Student: The target is the DUF5082 domain-containing protein from Aureobasidium pullulans.

Its sequence is: MDALNLNIQQLVESHLEANRTFDATKTALQQSDAAHILTKRNLHLTDLALIQRDREYQQISSALIQSKRKEIEQLKYQIEMRHKDIDTAGMTIAFLQDGLSDNAELMSGPYGSIRAATTDHDPTSELAQSIDESLSAGIDFGIESIRRWECEIEKSTTQIMALESQLAN

The starting minibinder is: PRVVEVKPGQTARDIILEFLEMVEEVDDEEDREQLLLIAPLSKPGIVATLILYMEDGNVVAVWVNPETGSEFFFPVKL

Folding the sequences together gives this model.
């Protein structure tokens, strides 16, 4: 009686253990399948995020290239304007120099001697010196302006070369 | 404003003296402050304009490049 009961009990426990093992294996497979689906979904979301990031990068890169090209064209225009300013200032300086009373070579002709004599007899001799000082100040200012514009051209040229180097890379 | 064409052989001194004659012809100090002389200087490919005016009793000269809009300025003290 006790031996038969023990054998039946052992068979029941073995069957319950097999059922528990089967249920545990089924649950683990279901969890593995769910994790695989979630991993595939996360991989697809990651791929979409990478595609979007590449698109944003290309848009930013293109805008940067266009901005640098526009800056180069602006600098070239500024250089052209500075050259015109230098030419105009050079002409202005020559005109001011011709007005100086010490320009004896331009005054050496018949009319130059008459002009000099008339100026010397003018009761505004102090005025003639004041005009010469003002013309000399204008000449000095024009020379300094030319030096400043030449410096600006050199700086703008260097900036263009740097930008062109950046675009080549 | 008086516009003066620069004549052959005319110098910056001659133009300044012409403007000073304009100032001497006007007795009223307020009217003197409104005097303006414009002297265009032209060469093929380069244009500059000399402008003479009064500022606080002083003669002022400005050179303008109308092509670039740049100007440089120097006072004429008298």
């Amino acid at each position: 009686m006790d031996a038969l009961n023990l054998n039946i009990q052992q068979l029941v426990e073995s069957h319950l253990e097999a059922n528990r093992t089967f249920d545990a294996t089924k649950t683990a497979l279901q969890q593995s399948d769910a994790a695989h689906i979630l991993t595939k979904r996360n991989l697809h979301l990651t791929d979409l995020a990478l595609i979007q990031r590449d698109r944003e990068y290309q848009q930013i890169s293109s805008a940067l290239i266009q901005s640098k090209r526009k800056e180069i064209e602006q600098l070239k225009y500024q250089i052209e304007m500075r050259h015109k300013d230098i030419d105009t200032a050079g002409m202005t300086i020559a005109f001011l120099q011709d007005g100086l009373s010490d320009n004896a070579e331009l005054m050496s002709g018949p009319y130059g001697s008459i002009r000099a004599a008339t100026t010397d007899h003018d009761p505004t001799s102090e005025l003639a010196q004041s005009i010469d000082e003002s013309l000399s100040a204008g000449i000095d200012f024009g020379i300094e302006s030319i030096r400043r514009w030449e410096c600006e051209i050199e700086k703008s040229t260097t900036q263009i070369m740097a930008l062109e180097s950046q675009l080549a890379n | 404003p008086r516009v003066v064409e620069v004549k052959p052989g005319q110098t910056a001194r001659d133009i300044i003296l012409e403007f000073l004659e304009m100032v001497e012809e006007v007795d009223d100090e307020e009217d003197r402050e409104q005097l303006l002389l414009i002297a265009p200087l032209s060469k093929p490919g380069i244009v500059a304009t000399l402008i003479l005016y009064m500022e606080d009793g002083n003669v002022v000269a400005v050179w303008v490049n109308p092509e670039t809009g740049s100007e440089f300025f120097f006072p004429v003290k008298l």

All structures and binding effects here, however plausible, are computed rather than measured.

In the first trial, does valine in place of the binder's Phe73 make a better binder?

Tutor: Yes, it is predicted to be better, and this version becomes the current lead. Position 73 lies on a strand, and either side chain only grazes the target's Phe141. Elsewhere, binder Trp63 gains packing against target Leu96, while binder Glu67 loses its packing against target Lys84. These small shifts don't clearly explain the gain.

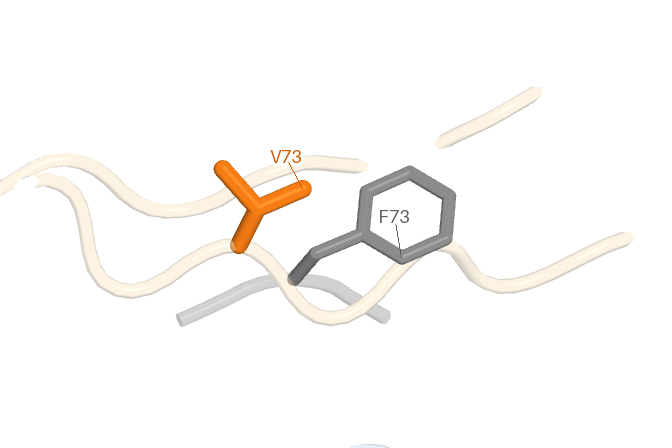
Valine (orange) in place of the binder's Phe73 (gray), with no target residue, otherwise blue, near enough to be drawn. Throughout, dashed lines are the polar contacts of just the one model drawn; the text follows the consensus of the predictions, so the two can differ.

Student: Is complex formation favored or disfavored by isoleucine in place of the binder's Leu78?

Tutor: Neither, according to the prediction, so leucine stays. At the tip of the binder's terminal loop, leucine brushes the target's Ser130 and Ile131, and isoleucine adds only a faint touch on target Leu127. The two are equal in size and loosely engaged, which probably leaves little to choose between them.

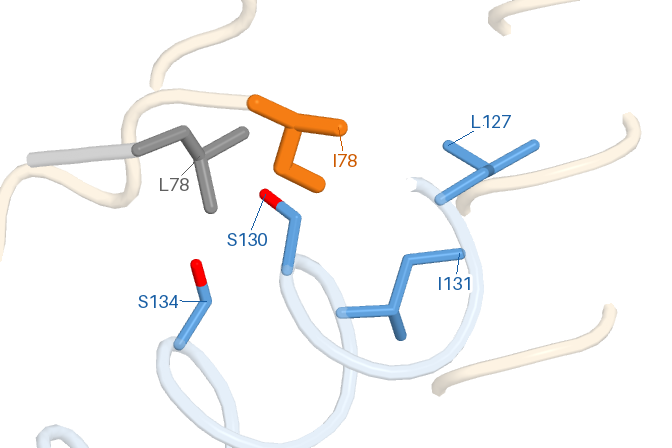
Isoleucine in place of the binder's Leu78, with target Leu127, Ser130, Ile131 and Ser134.

Student: Does proline in place of the binder's Val47 do anything to binding at all?

Tutor: Yes, it strengthens predicted binding, and Pro47 joins Val73 in the current lead. Valine in this loop hardly reaches the target's Thr88, whereas proline rests against it. Binder Ile15 and Ile46 also gain contact with target Phe95 as binder Val6 loses it, and binder Glu67 regains its packing on target Lys84. Proline restricts the backbone, so it may hold the loop in a shape that suits the target helix.

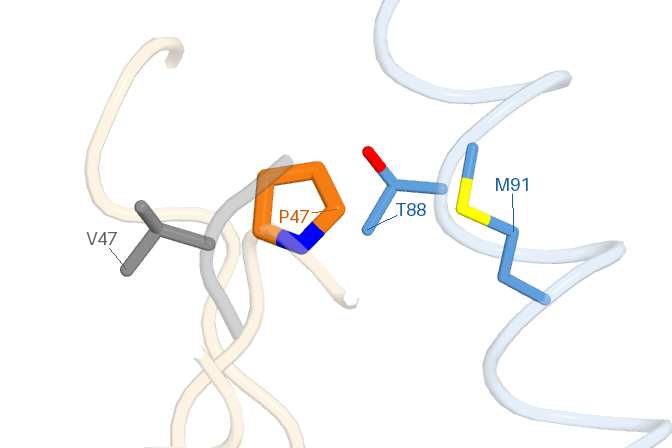
Proline in place of the binder's Val47, with target Thr88 and Met91.

Student: With phenylalanine back in place of the binder's Val73, is binding increased, decreased or unchanged?

Tutor: Essentially unchanged in the model, so valine stays. Both residues merely skim the target's Phe141, and the swap costs a hydrogen bond from binder Arg13 to target Ser101. Valine's earlier advantage doesn't reappear now that Pro47 is present, and the contacts don't say why.

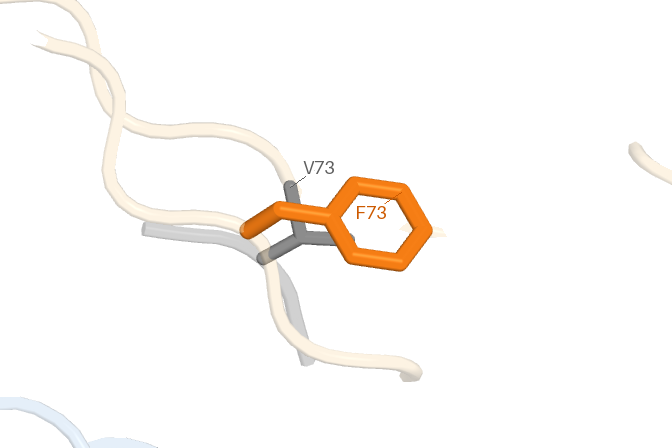
Phenylalanine in place of the binder's Val73, with no target residue near enough to be drawn.

Student: True or false: arginine in place of the binder's Leu78 changes binding very little.

Tutor: True, as computed, and the current lead stands. Leucine lightly touches the target's Ser130, while the arginine version makes a backbone hydrogen bond to it. Such a bond needs no particular side chain, and this chain end seems to tolerate a charged residue as readily as a greasy one.

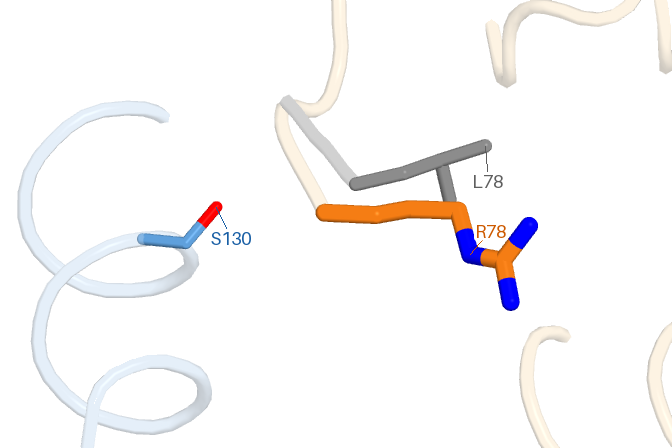
Arginine in place of the binder's Leu78, with target Ser130.

Student: Give me a call on lysine in place of the binder's Pro47: keep, cut or indifferent?

Tutor: Cut, because predicted binding worsens. A backbone hydrogen bond to the target's Thr88 replaces proline's packing there, and binder Ile15 and Ile46 both come away from target Phe95. Binder Val6, Arg13 and Leu78 pick up target Phe95, His121 and Leu127 respectively, apparently without compensating. This fits the idea that proline positions the loop better than either lysine or valine.

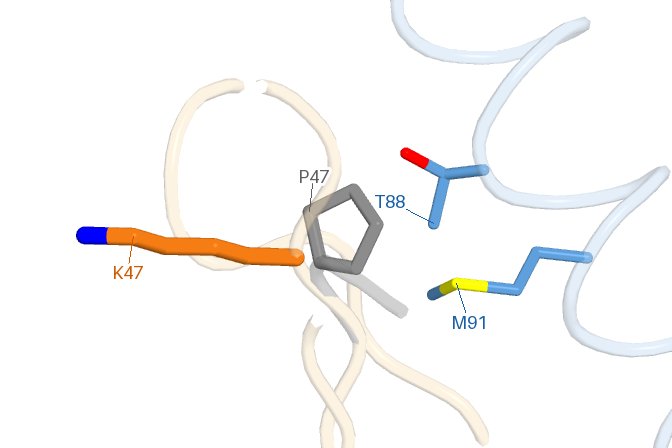
Lysine in place of the binder's Pro47, with target Thr88 and Met91.

Student: Is the version with glutamate in place of the binder's Pro75 a better binder than the current lead?

Tutor: No, they are predicted to be on par, and proline stays. Either residue at this strand position makes only glancing contact with the target's Ser134. Binder Arg13 gains a hydrogen bond to the backbone of target Ala128, with no evident benefit.

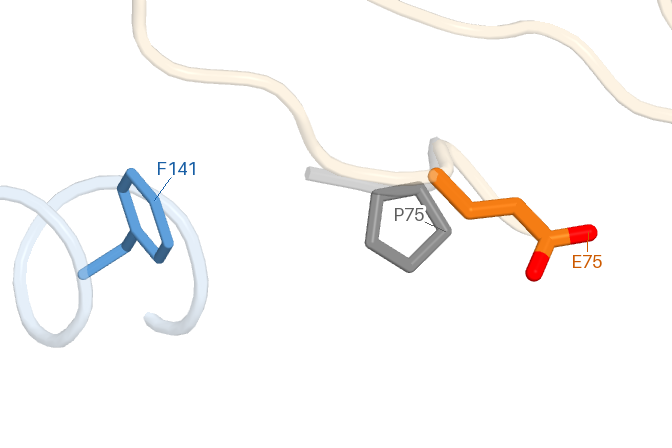
Glutamate in place of the binder's Pro75, with target Phe141.

Student: Does aspartate in place of the binder's Ile46 favor or disfavor complex formation?

Tutor: It disfavors it in the prediction, so isoleucine stays. From its loop, isoleucine lies against the target's Met91 and Phe95, but aspartate keeps only Met91. Binder Val6 gains contact with target Phe95, while binder Glu67 loses both its packing and its salt bridge with target Lys84. A short, charged side chain is probably a poor match for this nonpolar patch, where nothing repays the cost of shedding its water.

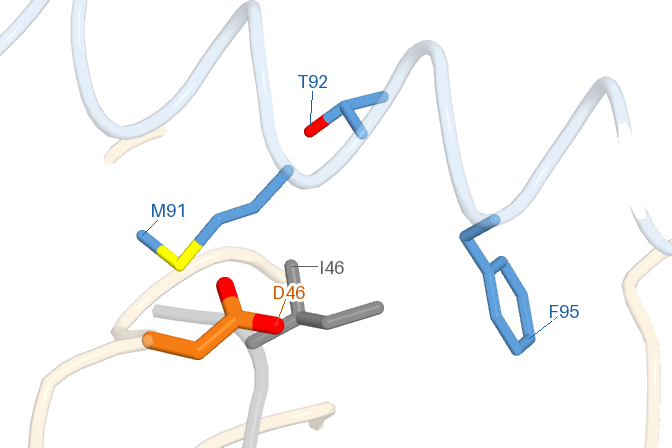
Aspartate in place of the binder's Ile46, with target Met91, Thr92 and Phe95.

Student: Does tryptophan in place of the binder's Gly9 have any effect on binding?

Tutor: Not really; it is modelled as neutral and isn't carried forward. Glycine in this loop scarcely meets the target's Arg115. Tryptophan reaches target Tyr111 and Ile114, and binder Pro8 also settles against that tyrosine. Extra contact outside the main site need not improve a design.

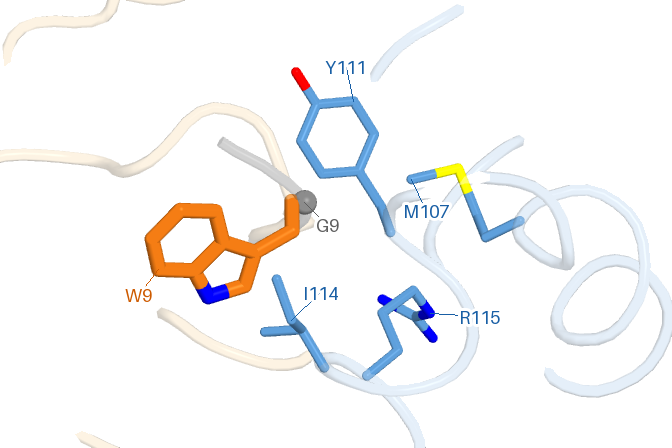
Tryptophan in place of the binder's Gly9, with target Met107, Tyr111, Ile114 and Arg115.

Student: Classify binding with histidine in place of the binder's Ile46: increased, decreased or unchanged?

Tutor: Decreased, by the prediction, so the current lead is retained. Histidine keeps the target's Met91 and adds Thr88 but gives up Phe95, and binder Glu67 stops packing against target Lys84. As with aspartate, a more polar residue fails to reach the aromatic ring, which may be the important loss.

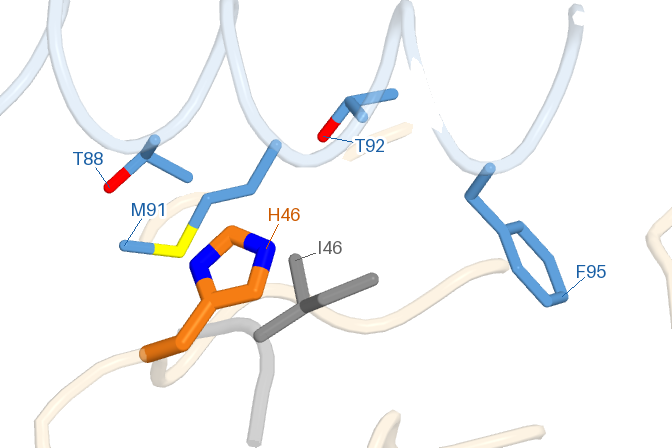
Histidine in place of the binder's Ile46, with target Thr88, Met91, Thr92 and Phe95.

Student: True or false: compared with the current lead, methionine in place of the binder's Thr11 makes little difference.

Tutor: True for predicted binding, so threonine stays. This loop residue sits against the target's Asp98 and Gly99. Methionine keeps only Gly99, and binder Arg13 loses its own packing on that glycine, which suggests those lost contacts contribute little.

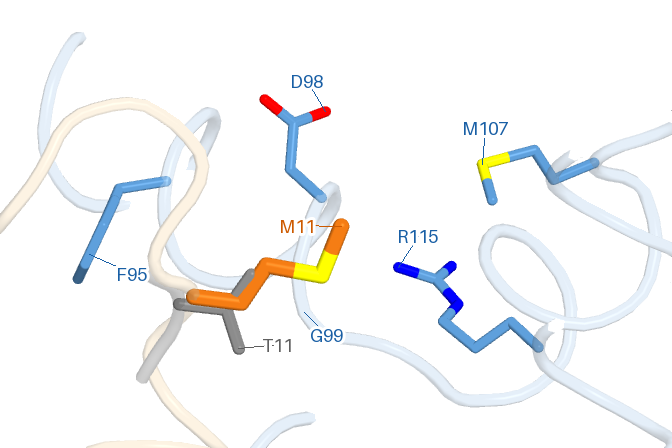
Methionine in place of the binder's Thr11, with target Phe95, Asp98, Gly99, Met107 and Arg115.

Student: Keep, cut or indifferent for methionine in place of the binder's Ile46?

Tutor: Cut; binding is expected to worsen. Methionine holds on to the target's Met91 but misses Phe95. Binder Ile15 also leaves target Phe95, and binder Pro47 leaves target Thr88. Since methionine is nonpolar, polarity alone cannot explain the results here. All three replacements lose the same aromatic contact, so isoleucine's compact, branched shape probably matters.

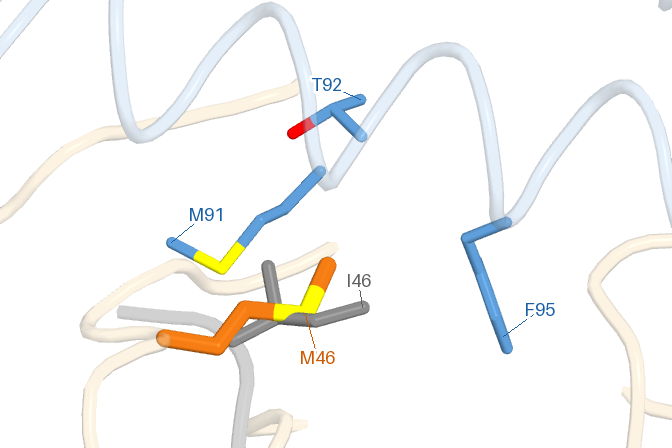
Methionine in place of the binder's Ile46, with target Met91, Thr92 and Phe95.

Student: Does phenylalanine in place of the binder's Trp63 give a better binder than the current lead?

Tutor: Yes, it is the better binder in the prediction, and Phe63 is carried forward with Pro47 and Val73. Tryptophan on this strand contacts the target's Thr92 and Leu96. Phenylalanine keeps both and adds Phe95, so the smaller ring may fit more snugly against the helix. Farther off, binder Ser70 gains contact with target Trp149, and binder Arg13 loses its hydrogen bond to target Ser101.

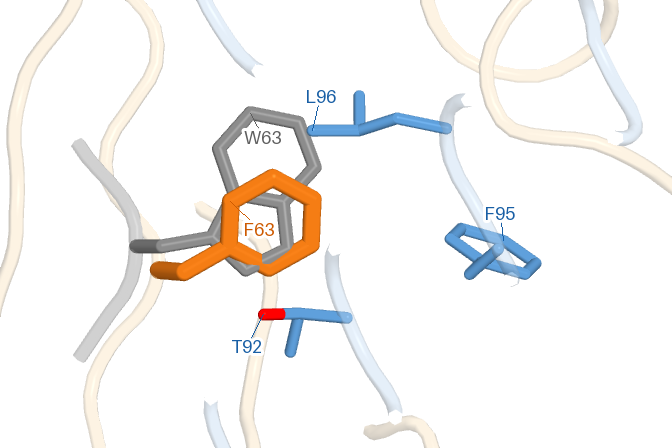
Phenylalanine in place of the binder's Trp63, with target Thr92, Phe95 and Leu96.

Student: In this new setting, is complex formation favored or disfavored by phenylalanine in place of the binder's Val73?

Tutor: Neither; computed binding is about the same, and valine remains. Both side chains again only graze the target's Phe141. Binder Pro47 gains contact with target Met91, to no apparent effect.

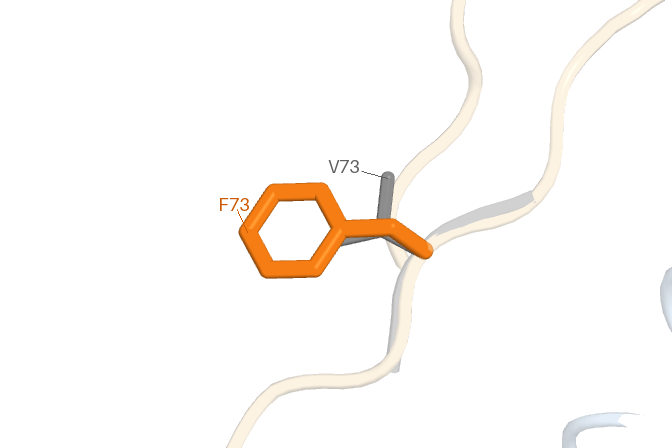
Phenylalanine in place of the binder's Val73, with no target residue close enough to show.

Student: Does glutamine in place of the binder's Glu67 do anything to binding?

Tutor: Not really; the swap is predicted to be neutral, so glutamate stays. Glutamine still leans on the target's Lys84 from this loop but, being uncharged, loses the salt bridge. Binder Arg13 regains its bond to target Ser101, and binder Ser70 loses target Trp149. The bridge may be worth little, as is common for charge pairs that compete with water.

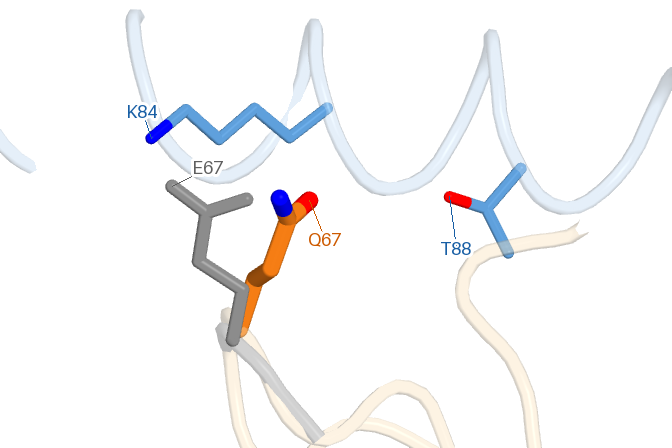
Glutamine in place of the binder's Glu67, with target Lys84 and Thr88.

Student: Is binding increased, decreased or unchanged by methionine in place of the binder's Phe72?

Tutor: Unchanged, as modelled, and phenylalanine stays. From its strand, the ring covers the target's Thr92, Phe141 and Gly142. Methionine reaches all of these plus Ala89, while binder Ser70 loses a hydrogen bond to target Arg82. This position seems to need nonpolar bulk more than an aromatic ring.

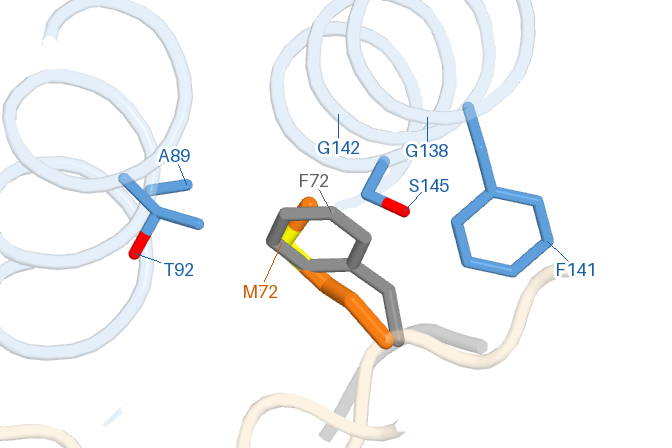
Methionine in place of the binder's Phe72, with target Ala89, Thr92, Gly138, Phe141, Gly142 and Ser145.

Student: Which design comes out best overall?

Tutor: The binder with proline in place of Val47, phenylalanine in place of Trp63 and valine in place of Phe73. It is predicted to bind far better than the start, with moderate confidence in its modelled interface.

Its sequence is: PRVVEVKPGQTARDIILEFLEMVEEVDDEEDREQLLLIAPLSKPGIPATLILYMEDGNVVAVFVNPETGSEFVFPVKL

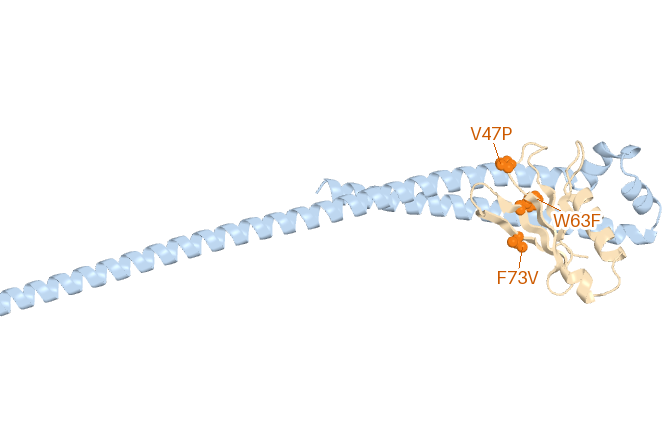
The whole final complex, with the target pale blue, the binder pale orange and the side chains that differ from the start as orange spheres.

Student: So what does this target want from a binder?

Tutor: The predictions favor well-fitted nonpolar side chains along the target helix bearing Thr88, Met91, Thr92, Phe95 and Leu96. On the binder, that means branched Ile46, rigid Pro47 and phenylalanine rather than tryptophan at 63. Binder Phe72, where methionine also serves, and Phe74 extend the packing to target Phe141.

Polar contacts flank this core: binder Asn65, Thr68 and Ser70 hydrogen-bond to target Asp85, and binder Arg13 pairs with target Asp132. Like Phe74, these binder residues go unvaried, so their importance is inferred from the structure alone.

Binder positions 9, 11, 67, 75 and 78 tolerate the swaps tried, and valine's advantage at 73 appears only in the starting design. The predictions advise against aspartate, histidine or methionine at 46 and lysine at 47, each of which takes that binder loop out of contact with the target's Phe95.